# Mutating a helical minibinder against a Bacillus DUF5677 protein

The target was a DUF5677 domain-containing protein from the Bacillus subtilis group, possibly a single domain of it. Its binding site was a largely hydrophobic surface formed by several helices, with some charged residues and adjoining loops.

Target sequence: MKRSLINRKIDKDIQKEFNAIGRLMDSFVDYGDIMYKRLYDECGDNELNAPLFTLLAHILNMVDGAAIMSKKGASEGMIPLCRSMFEAALYFEYMYTEPKDKGVIAYQVHSCYQEIKLREMFDSSTNSGKKHREIFTNEFPNFDEVQSIPVSESCKHLYNFLKKKEVQNVKDAWDKKKPKIGTHFIVI

Starting binder, 87 residues: MIKLFYKFLKIIKKIKKKGNSKKINTIVNGSLNIVYFVLYVLLFFENEKYRKLFEELRKVKKDYFEGKIDIDEFVDKSKKILDKYKN

Predicted starting complex, target first:
């Protein structure tokens, strides 16, 4: 190994156990994949369950990535995966404990606003887009090769979703009331 | 599921007995979190059996992370909890 700072080299006896952890995580992914298919067959046709299945799939993908990192001695890479899984699990809990239609809609509203905020950075007509394009032009002289895309075009589906009557009723509740993430988790 | 937890506890104990380096602690703590998050998600798709199992295991994990129990006691208590939910 030629690296001194980013060094995955570990003692061979310890590496054997890291490989065993990785294979164990593979087994959890296999189990989760079977559970996903079984549950999808039972209730996957209900569109209100789609965000829950998306979060479960995300968690399983993070476990799969962590298995690879354990096998390769890249243990520091597991930390952000654990954080991503923790956040997904909290959103999952919020959607499950609220009335199903309201909790899922609230999560979808949150996701819509996050996507719109991201897309505004690429729309030169917005305050965010003007600021970011000015900054990036100074750092990356070829940034103007990236097309400006109006949010009215790129987010049309998101604005249409937000206009629905049932969505408007839930929107303010999500903005005021965060999921109950007050429990101290001791990990990480 | 439960068999995988037994295997997990065995491996974690082995690793902790080999040292306390940063890499060892990162793997052990990360693996504990990952496995517990998988169990937590199962509360929403399985049944109350796994919810009760998770709550008992989480209390033992909290004691271990707070330093109230060592790795040997953590594994022993966790195995006793798993034995109650076998079947």
């Amino acid at each position: 190994m030629k690296r001194s700072l980013i060094n995955r080299k570990i003692d061979k006896d310890i590496q054997k156990e890291f490989n065993a952890i990785g294979r164990l995580m593979d087994s959890f992914v296999d189990y989760g994949d079977i559970m996903y298919k079984r549950l999808y067959d039972e209730c996957g046709d209900n569109e209100l369950n789609a965000p829950l299945f998306t979060l479960l799939a995300h968690i399983l993908n993070m476990v799969d990535g962590a298995a690879i990192m354990s096998k390769k001695g890249a243990s520091e890479g597991m930390i952000p995966l654990c954080r991503s899984m923790f956040e997904a699990a909290l959103y999952f809990e919020y959607m499950y404990t609220e009335p199903k239609d309201k909790g899922v809609i609230a999560y979808q509203v949150h996701s819509c606003y996050q996507e719109i905020k991201l897309r505004e950075m690429f729309d030169s007509s917005t305050n965010s887009g003007k600021k970011h394009r000015e900054i990036f032009t100074n750092e990356f002289p070829n940034f103007d090769e990236v097309q400006s895309i109006p949010v009215s075009e790129s987010c049309k589906h998101l604005y249409n979703f937000l206009k629905k009557k049932e969505v408007q009723n839930v929107k303010d509740a999500w903005d005021k009331k965060k999921p109950k993430i007050g429990t101290h988790f001791i990990v990480i | 599921m439960i068999k995988l937890f037994y295997k997990f506890l065995k491996i974690i104990k082995k690793i902790k007995k080999k040292g306390n380096s940063k890499k060892i602690n990162t793997i052990v703590n990360g693996s504990l979190n990952i496995v517990y998050f998988v169990l937590y998600v199962l509360l929403f798709f399985e049944n109350e059996k796994y919810r009760k199992l998770f709550e008992e295991l989480r209390k033992v994990k909290k004691d271990y992370f707070e330093g109230k129990i060592d790795i040997d006691e953590f594994v022993d208590k966790s195995k006793k909890i798993l034995d109650k939910y076998k079947n």

Every statement about binding rests on a predicted interface, and the structures, like the outcomes, were computed rather than measured. Each design was made from the running best and compared with it. Mutations always refer to the binder.

## K14I+E46L

In the starting binder, K14 of helix 1 formed a salt bridge with target E17, while E46 of helix 2 hydrogen-bonded to target Y31 and touched M35. With both made hydrophobic, the modelled interface deteriorated sharply. No reliable binding pose emerged. Losing the polar interactions may have been responsible, but the effects of the two mutations could not be separated.

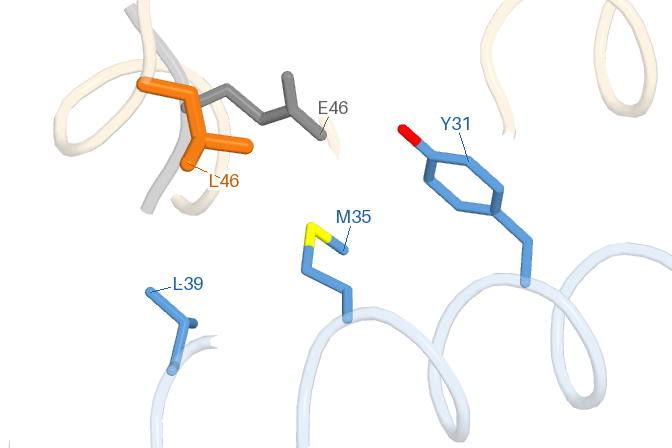
E46L is shown near target Y31, M35 and L39, with the old side chain in gray, the new one in orange and target residues in blue. Here and below, any dashes link polar atoms that lie close in one sampled model; a bond that most other predictions lack is treated as absent in the text.

## I15Y

Binder I15, in helix 1, lay against target E17, F18 and I21. Tyrosine here was predicted to diminish binding greatly. The binder could no longer be placed with confidence, which suggested that the site had little tolerance for a bulky ring with a polar tip.

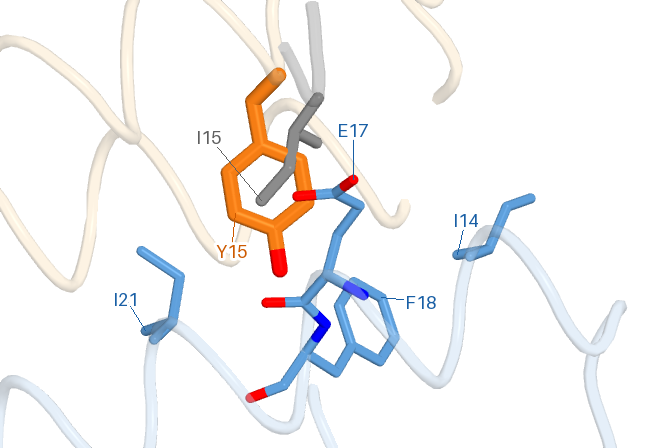
I15Y is shown with target I14, E17, F18 and I21.

## I11V

One turn earlier, binder I11 touched target A20 and I21. Shortening it to valine improved the modelled interface, and this design became the running best. V11 kept those partners and added target L24, and binder I12 reached target I21, although binder K18 lost its polar contacts. Removing one carbon may have let helix 1 settle more closely.

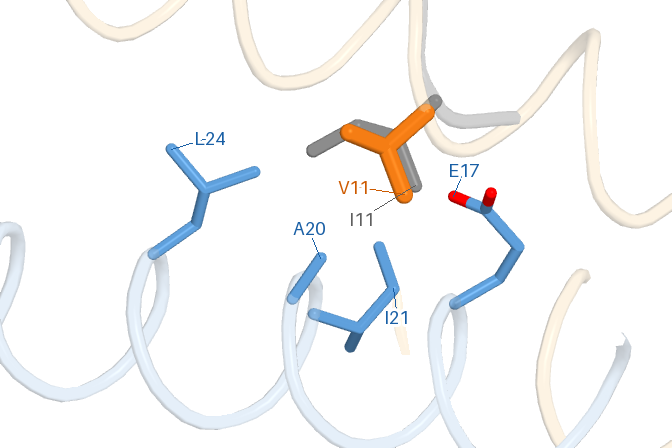
I11V appears beside target E17, A20, I21 and L24.

## L42F

Binder L42, in helix 2, sat among target Y31, G32, M35 and L56. Phenylalanine left predicted binding about the same and was not kept. The ring also reached target L60, but binder V38, L39 and F45 lost some packing, perhaps cancelling the gain.

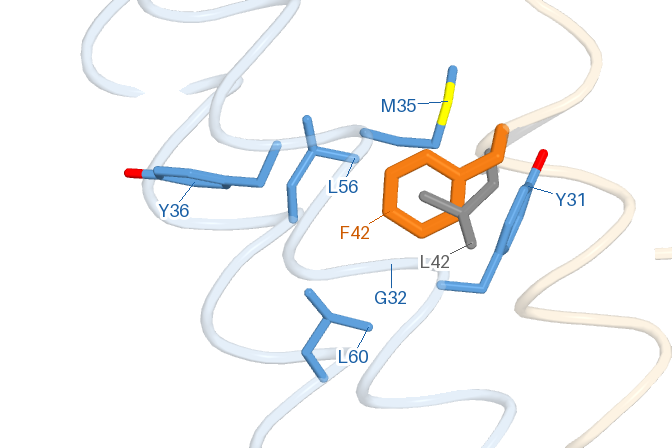
L42F is shown among target Y31, G32, M35, L56 and L60.

## V11R+F45L

Binder V11 contacted target A20, I21 and L24, and binder F45, late in helix 2, contacted target L39, F92 and Y96. Together the mutations were expected to hurt. Both new side chains retained those partners, and R11 added a salt bridge to target E17, so their contacts did not explain the decline. Binder V41 did lose target I59 and A89, which may have contributed.

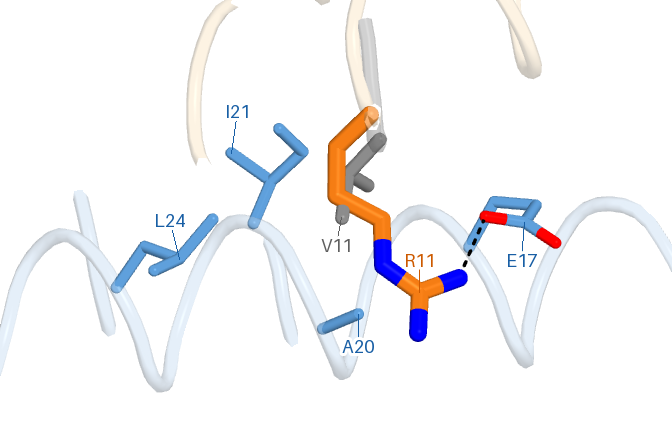
V11R is drawn with target E17, A20, I21 and L24.

## F8Y

The ring of binder F8, in helix 1, rested on target I21 and F28. When it gained a hydroxyl, the modelled interface deteriorated. Y8 touched target L24 instead, and binder I12 came away from target I21. The polar group probably suited this nonpolar patch poorly and displaced the ring.

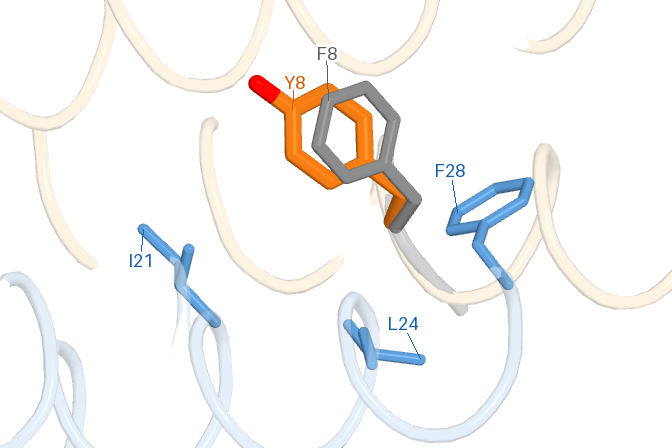
F8Y appears near target I21, L24 and F28.

## Y40K+F45Y

In helix 2, binder Y40 hydrogen-bonded to target E93, while F45 met target L39, F92 and Y96. The pair made no appreciable difference to predicted binding and was set aside. K40 formed a salt bridge with target E93, and Y45 traded target F92 for M35. These may have been roughly equivalent exchanges, though opposing effects could also have cancelled.

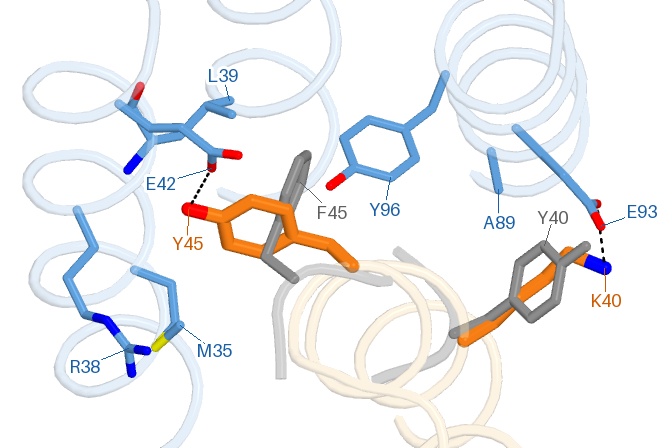
Y40K+F45Y is shown with target residues including M35, L39, E93 and Y96.

## E46H

Histidine replaced binder E46, which hydrogen-bonded to target Y31 and lay against M35. The modelled interface held level, leaving the running best in place. H46 kept the contact with target M35 but lacked the hydrogen bond, implying that this bond contributed little.

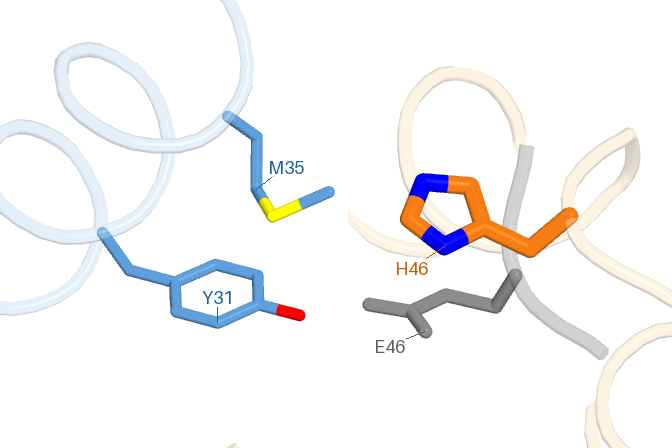
E46H is drawn beside target Y31 and M35.

## I27F

Early in helix 2, binder I27 occupied a pocket lined by target F18, S70, S75 and M78. Phenylalanine was predicted to boost binding and joined I11V in the running best. F27 retained these neighbours and extended to target I21, while binder I34 gained target A66. The larger ring probably filled the pocket more completely.

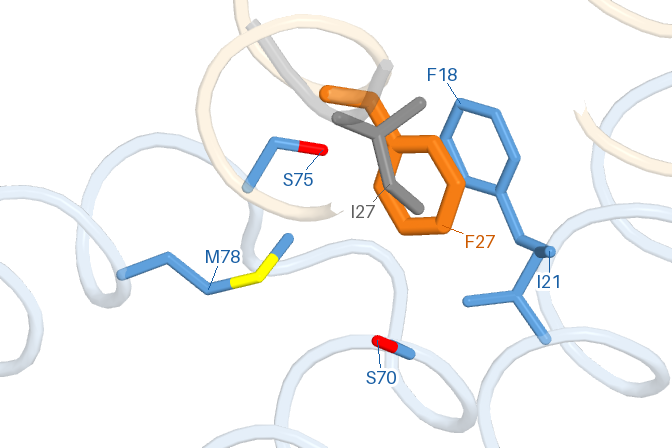
I27F is shown among target F18, I21, S70, S75 and M78.

## I15K+L42F

Binder I15 still touched target E17, F18 and I21, and binder L42 now touched target G32 and M35. Mutating both caused a large deterioration in the modelled interface. The binder adopted a different pose, with F42 against target G32, M35 and L39 and no lasting partner for K15. Because L42F alone had been neutral in an earlier background, the charge at hydrophobic position 15 was the likelier cause.

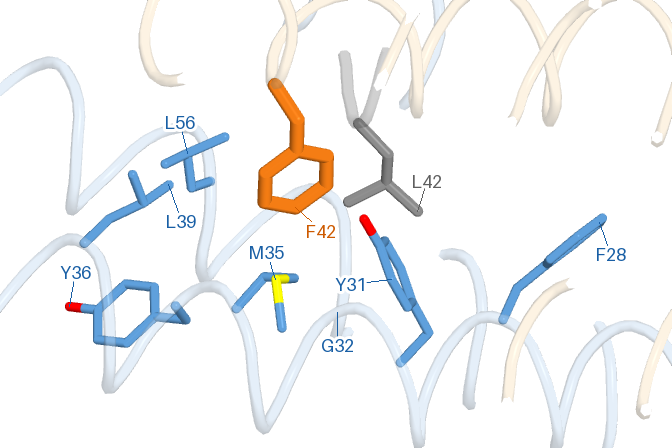
L42F appears with target residues including Y31, G32, M35 and L39.

## E46K

This mutation reversed the charge of binder E46, the partner of target Y31 and M35. Predicted binding was essentially unchanged, and glutamate was retained. K46 also hydrogen-bonded to target Y31 but no longer touched M35. The sign of the charge here seemed to matter little.

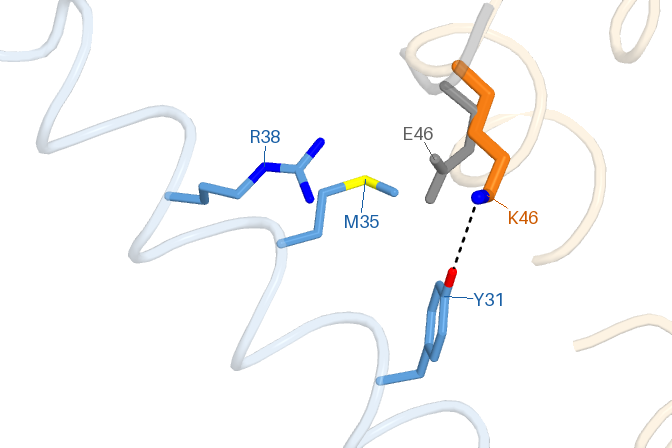
E46K is shown near target Y31, M35 and R38.

## F27H+S31P

Binder F27 contacted target F18, I21, S70, S75 and M78, whereas S31, a turn along helix 2, only grazed target I21, M25 and M78. The combination was expected to hurt severely. The pose shifted, P31 touched target I21, and H27 made no consistent contact. A more polar ring in the pocket, a proline distorting the helix, or both could account for this.

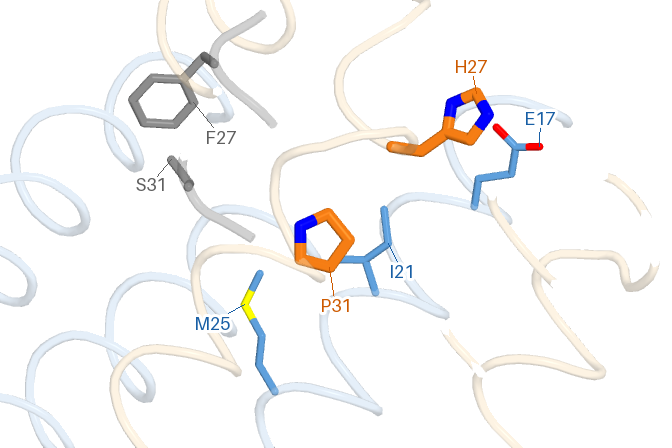
F27H+S31P is shown with target E17, I21 and M25, the old binder superimposed on the new pose.

## K23R+G30T

In helix 2, binder K23 touched target I10 and formed a salt bridge with E76, while binder G30 scarcely reached target M78 and C82. The modelled interface improved, and both mutations entered the running best. R23 exchanged the salt bridge for hydrogen bonds to the backbone of target N7 and K9, and T30 packed against target M78 and C82. Either gripping the loop or filling the space left by glycine could have helped.

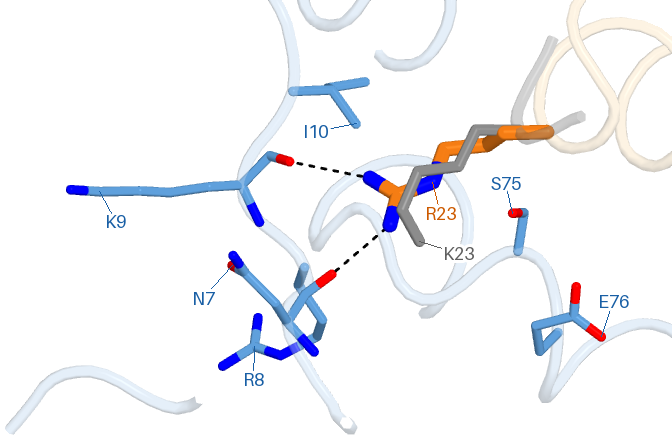
K23R is drawn with target N7, R8, K9, I10, S75 and E76.

## I12P

Binder I12 touched target I21 from within helix 1. Predicted binding fell steeply with proline in its place. P12 had no stable target contact, the pose moved, and binder M1 and L4 lost packing around target S27, F28 and Y31. Proline cannot donate a helical backbone hydrogen bond, so it probably disturbed helix 1 beyond the mutated position.

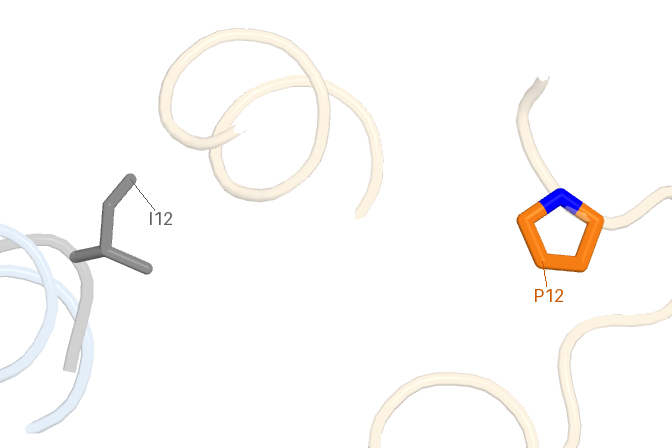
I12P is shown with the old binder laid over the new pose and no target residue near enough to draw.

## L39Y+K61L

Binder L39, in helix 2, lay against target F28, and binder K61, in helix 3, touched target I188 and hydrogen-bonded to its backbone. This design was predicted to diminish binding. Y39 stayed on target F28, but binder F5 and F8 lost it, and L61 made no persistent contact. Crowding by tyrosine and loss of the lysine's hydrogen bond were both plausible causes.

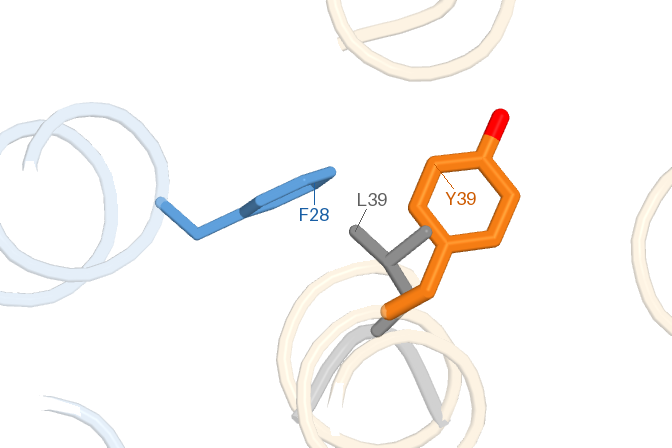
L39Y appears beside target F28.

## R23T

Binder R23 touched target I10 and hydrogen-bonded to the backbone of N7 and K9 in the same loop. Threonine was expected neither to help nor to hurt, so arginine stayed. T23 gave up the loop for target F18. The hydrogen bonds therefore appeared dispensable, hinting that G30T mattered more in the earlier pair, although it was never tested with K23.

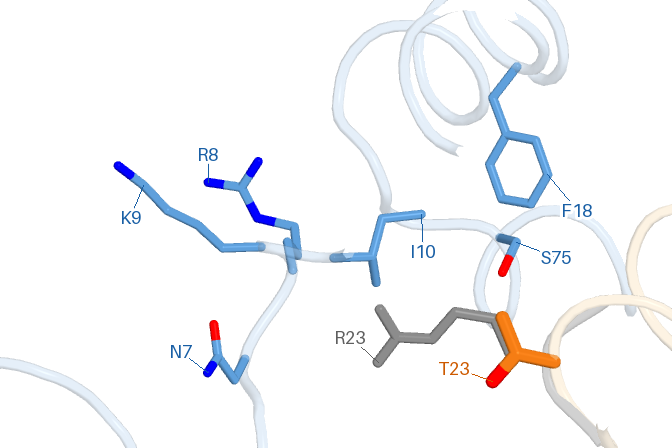
R23T is shown with target residues including N7, K9, I10 and F18.

## I34F

Midway along helix 2, binder I34 was surrounded by target M25, V63, M78, C82 and M85. With phenylalanine, the modelled interface deteriorated greatly. F34 reached target A66 and L81 but lost V63, and helix 1 lost packing against target L24 and F28. The pocket was probably already full, so the ring may have pushed other parts of the binder away.

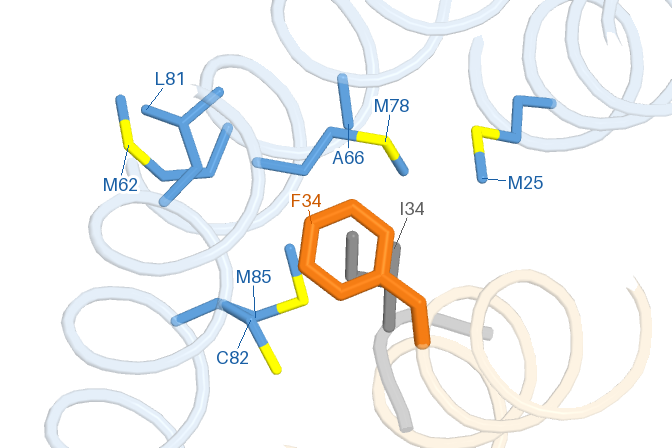
I34F is drawn among target M25, M62, A66, M78, L81, C82 and M85.

## I15E+T30I

Binder I15 rested against target E17, F18 and I21, and binder T30 against target M78 and C82. Replacing both was predicted to diminish binding drastically, and no dependable pose was found. Glutamate would put a negative charge beside target E17 and on a hydrophobic patch. That explanation fitted the other results at position 15, but a contribution from T30I could not be excluded.

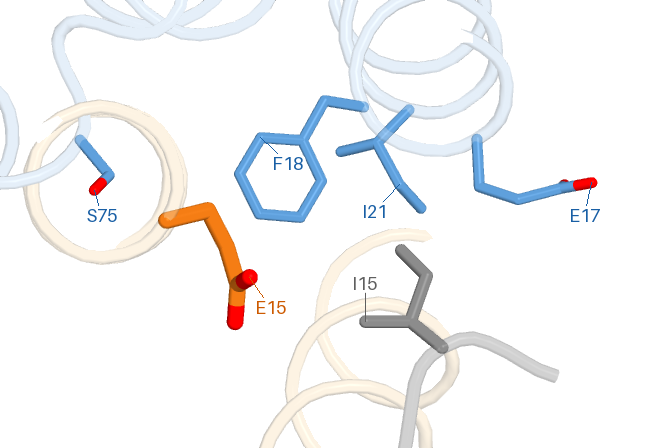
I15E is shown near target E17, F18, I21 and S75, with the variant placed on the earlier design's pose.

## I11V+K23R+I27F+G30T

The best design overall carried these four mutations. Its interface was modelled with confidence, and its predicted binding was far better than that of the starting binder.

Final sequence: MIKLFYKFLKVIKKIKKKGNSKRINTFVNTSLNIVYFVLYVLLFFENEKYRKLFEELRKVKKDYFEGKIDIDEFVDKSKKILDKYKN

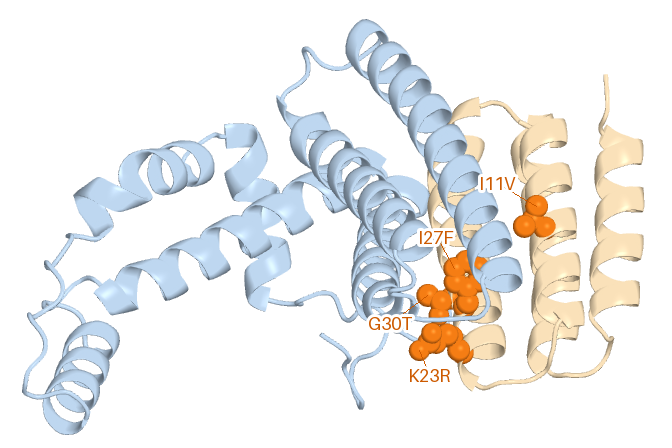
The final complex is shown with the target in pale blue, the binder in pale orange and the mutated side chains as orange spheres.

## What the target wants from a binder

The predictions favored a closely fitted hydrophobic face across binder helices 1 and 2. On helix 1, F8, V11 and I15 covered the target helix running from E17 to F28. Position 11 did best with a small nonpolar side chain, and every design that replaced I15 fared far worse. On helix 2, the preferred residues were phenylalanine at 27, between target F18, I21 and M78, and isoleucine at 34, among target M25, V63 and M85. Threonine at 30, against target M78 and C82, was favored in combination with R23.

Other binder positions were more permissive. Position 23 accepted arginine or threonine, 42 accepted leucine or phenylalanine, and 46 accepted either charge or histidine. Y40K+F45Y was also tolerated.

The predictions argued against tyrosine at binder positions 8 and 15, extra bulk at 34 and proline within the contacting helices. Charges at 11 and 15 also looked unfavorable, as did histidine at 27, though these were tested only alongside other mutations. K14I+E46L and L39Y+K61L were disfavored as pairs, so keeping the polar contacts of binder K14 and K61 would be the cautious choice.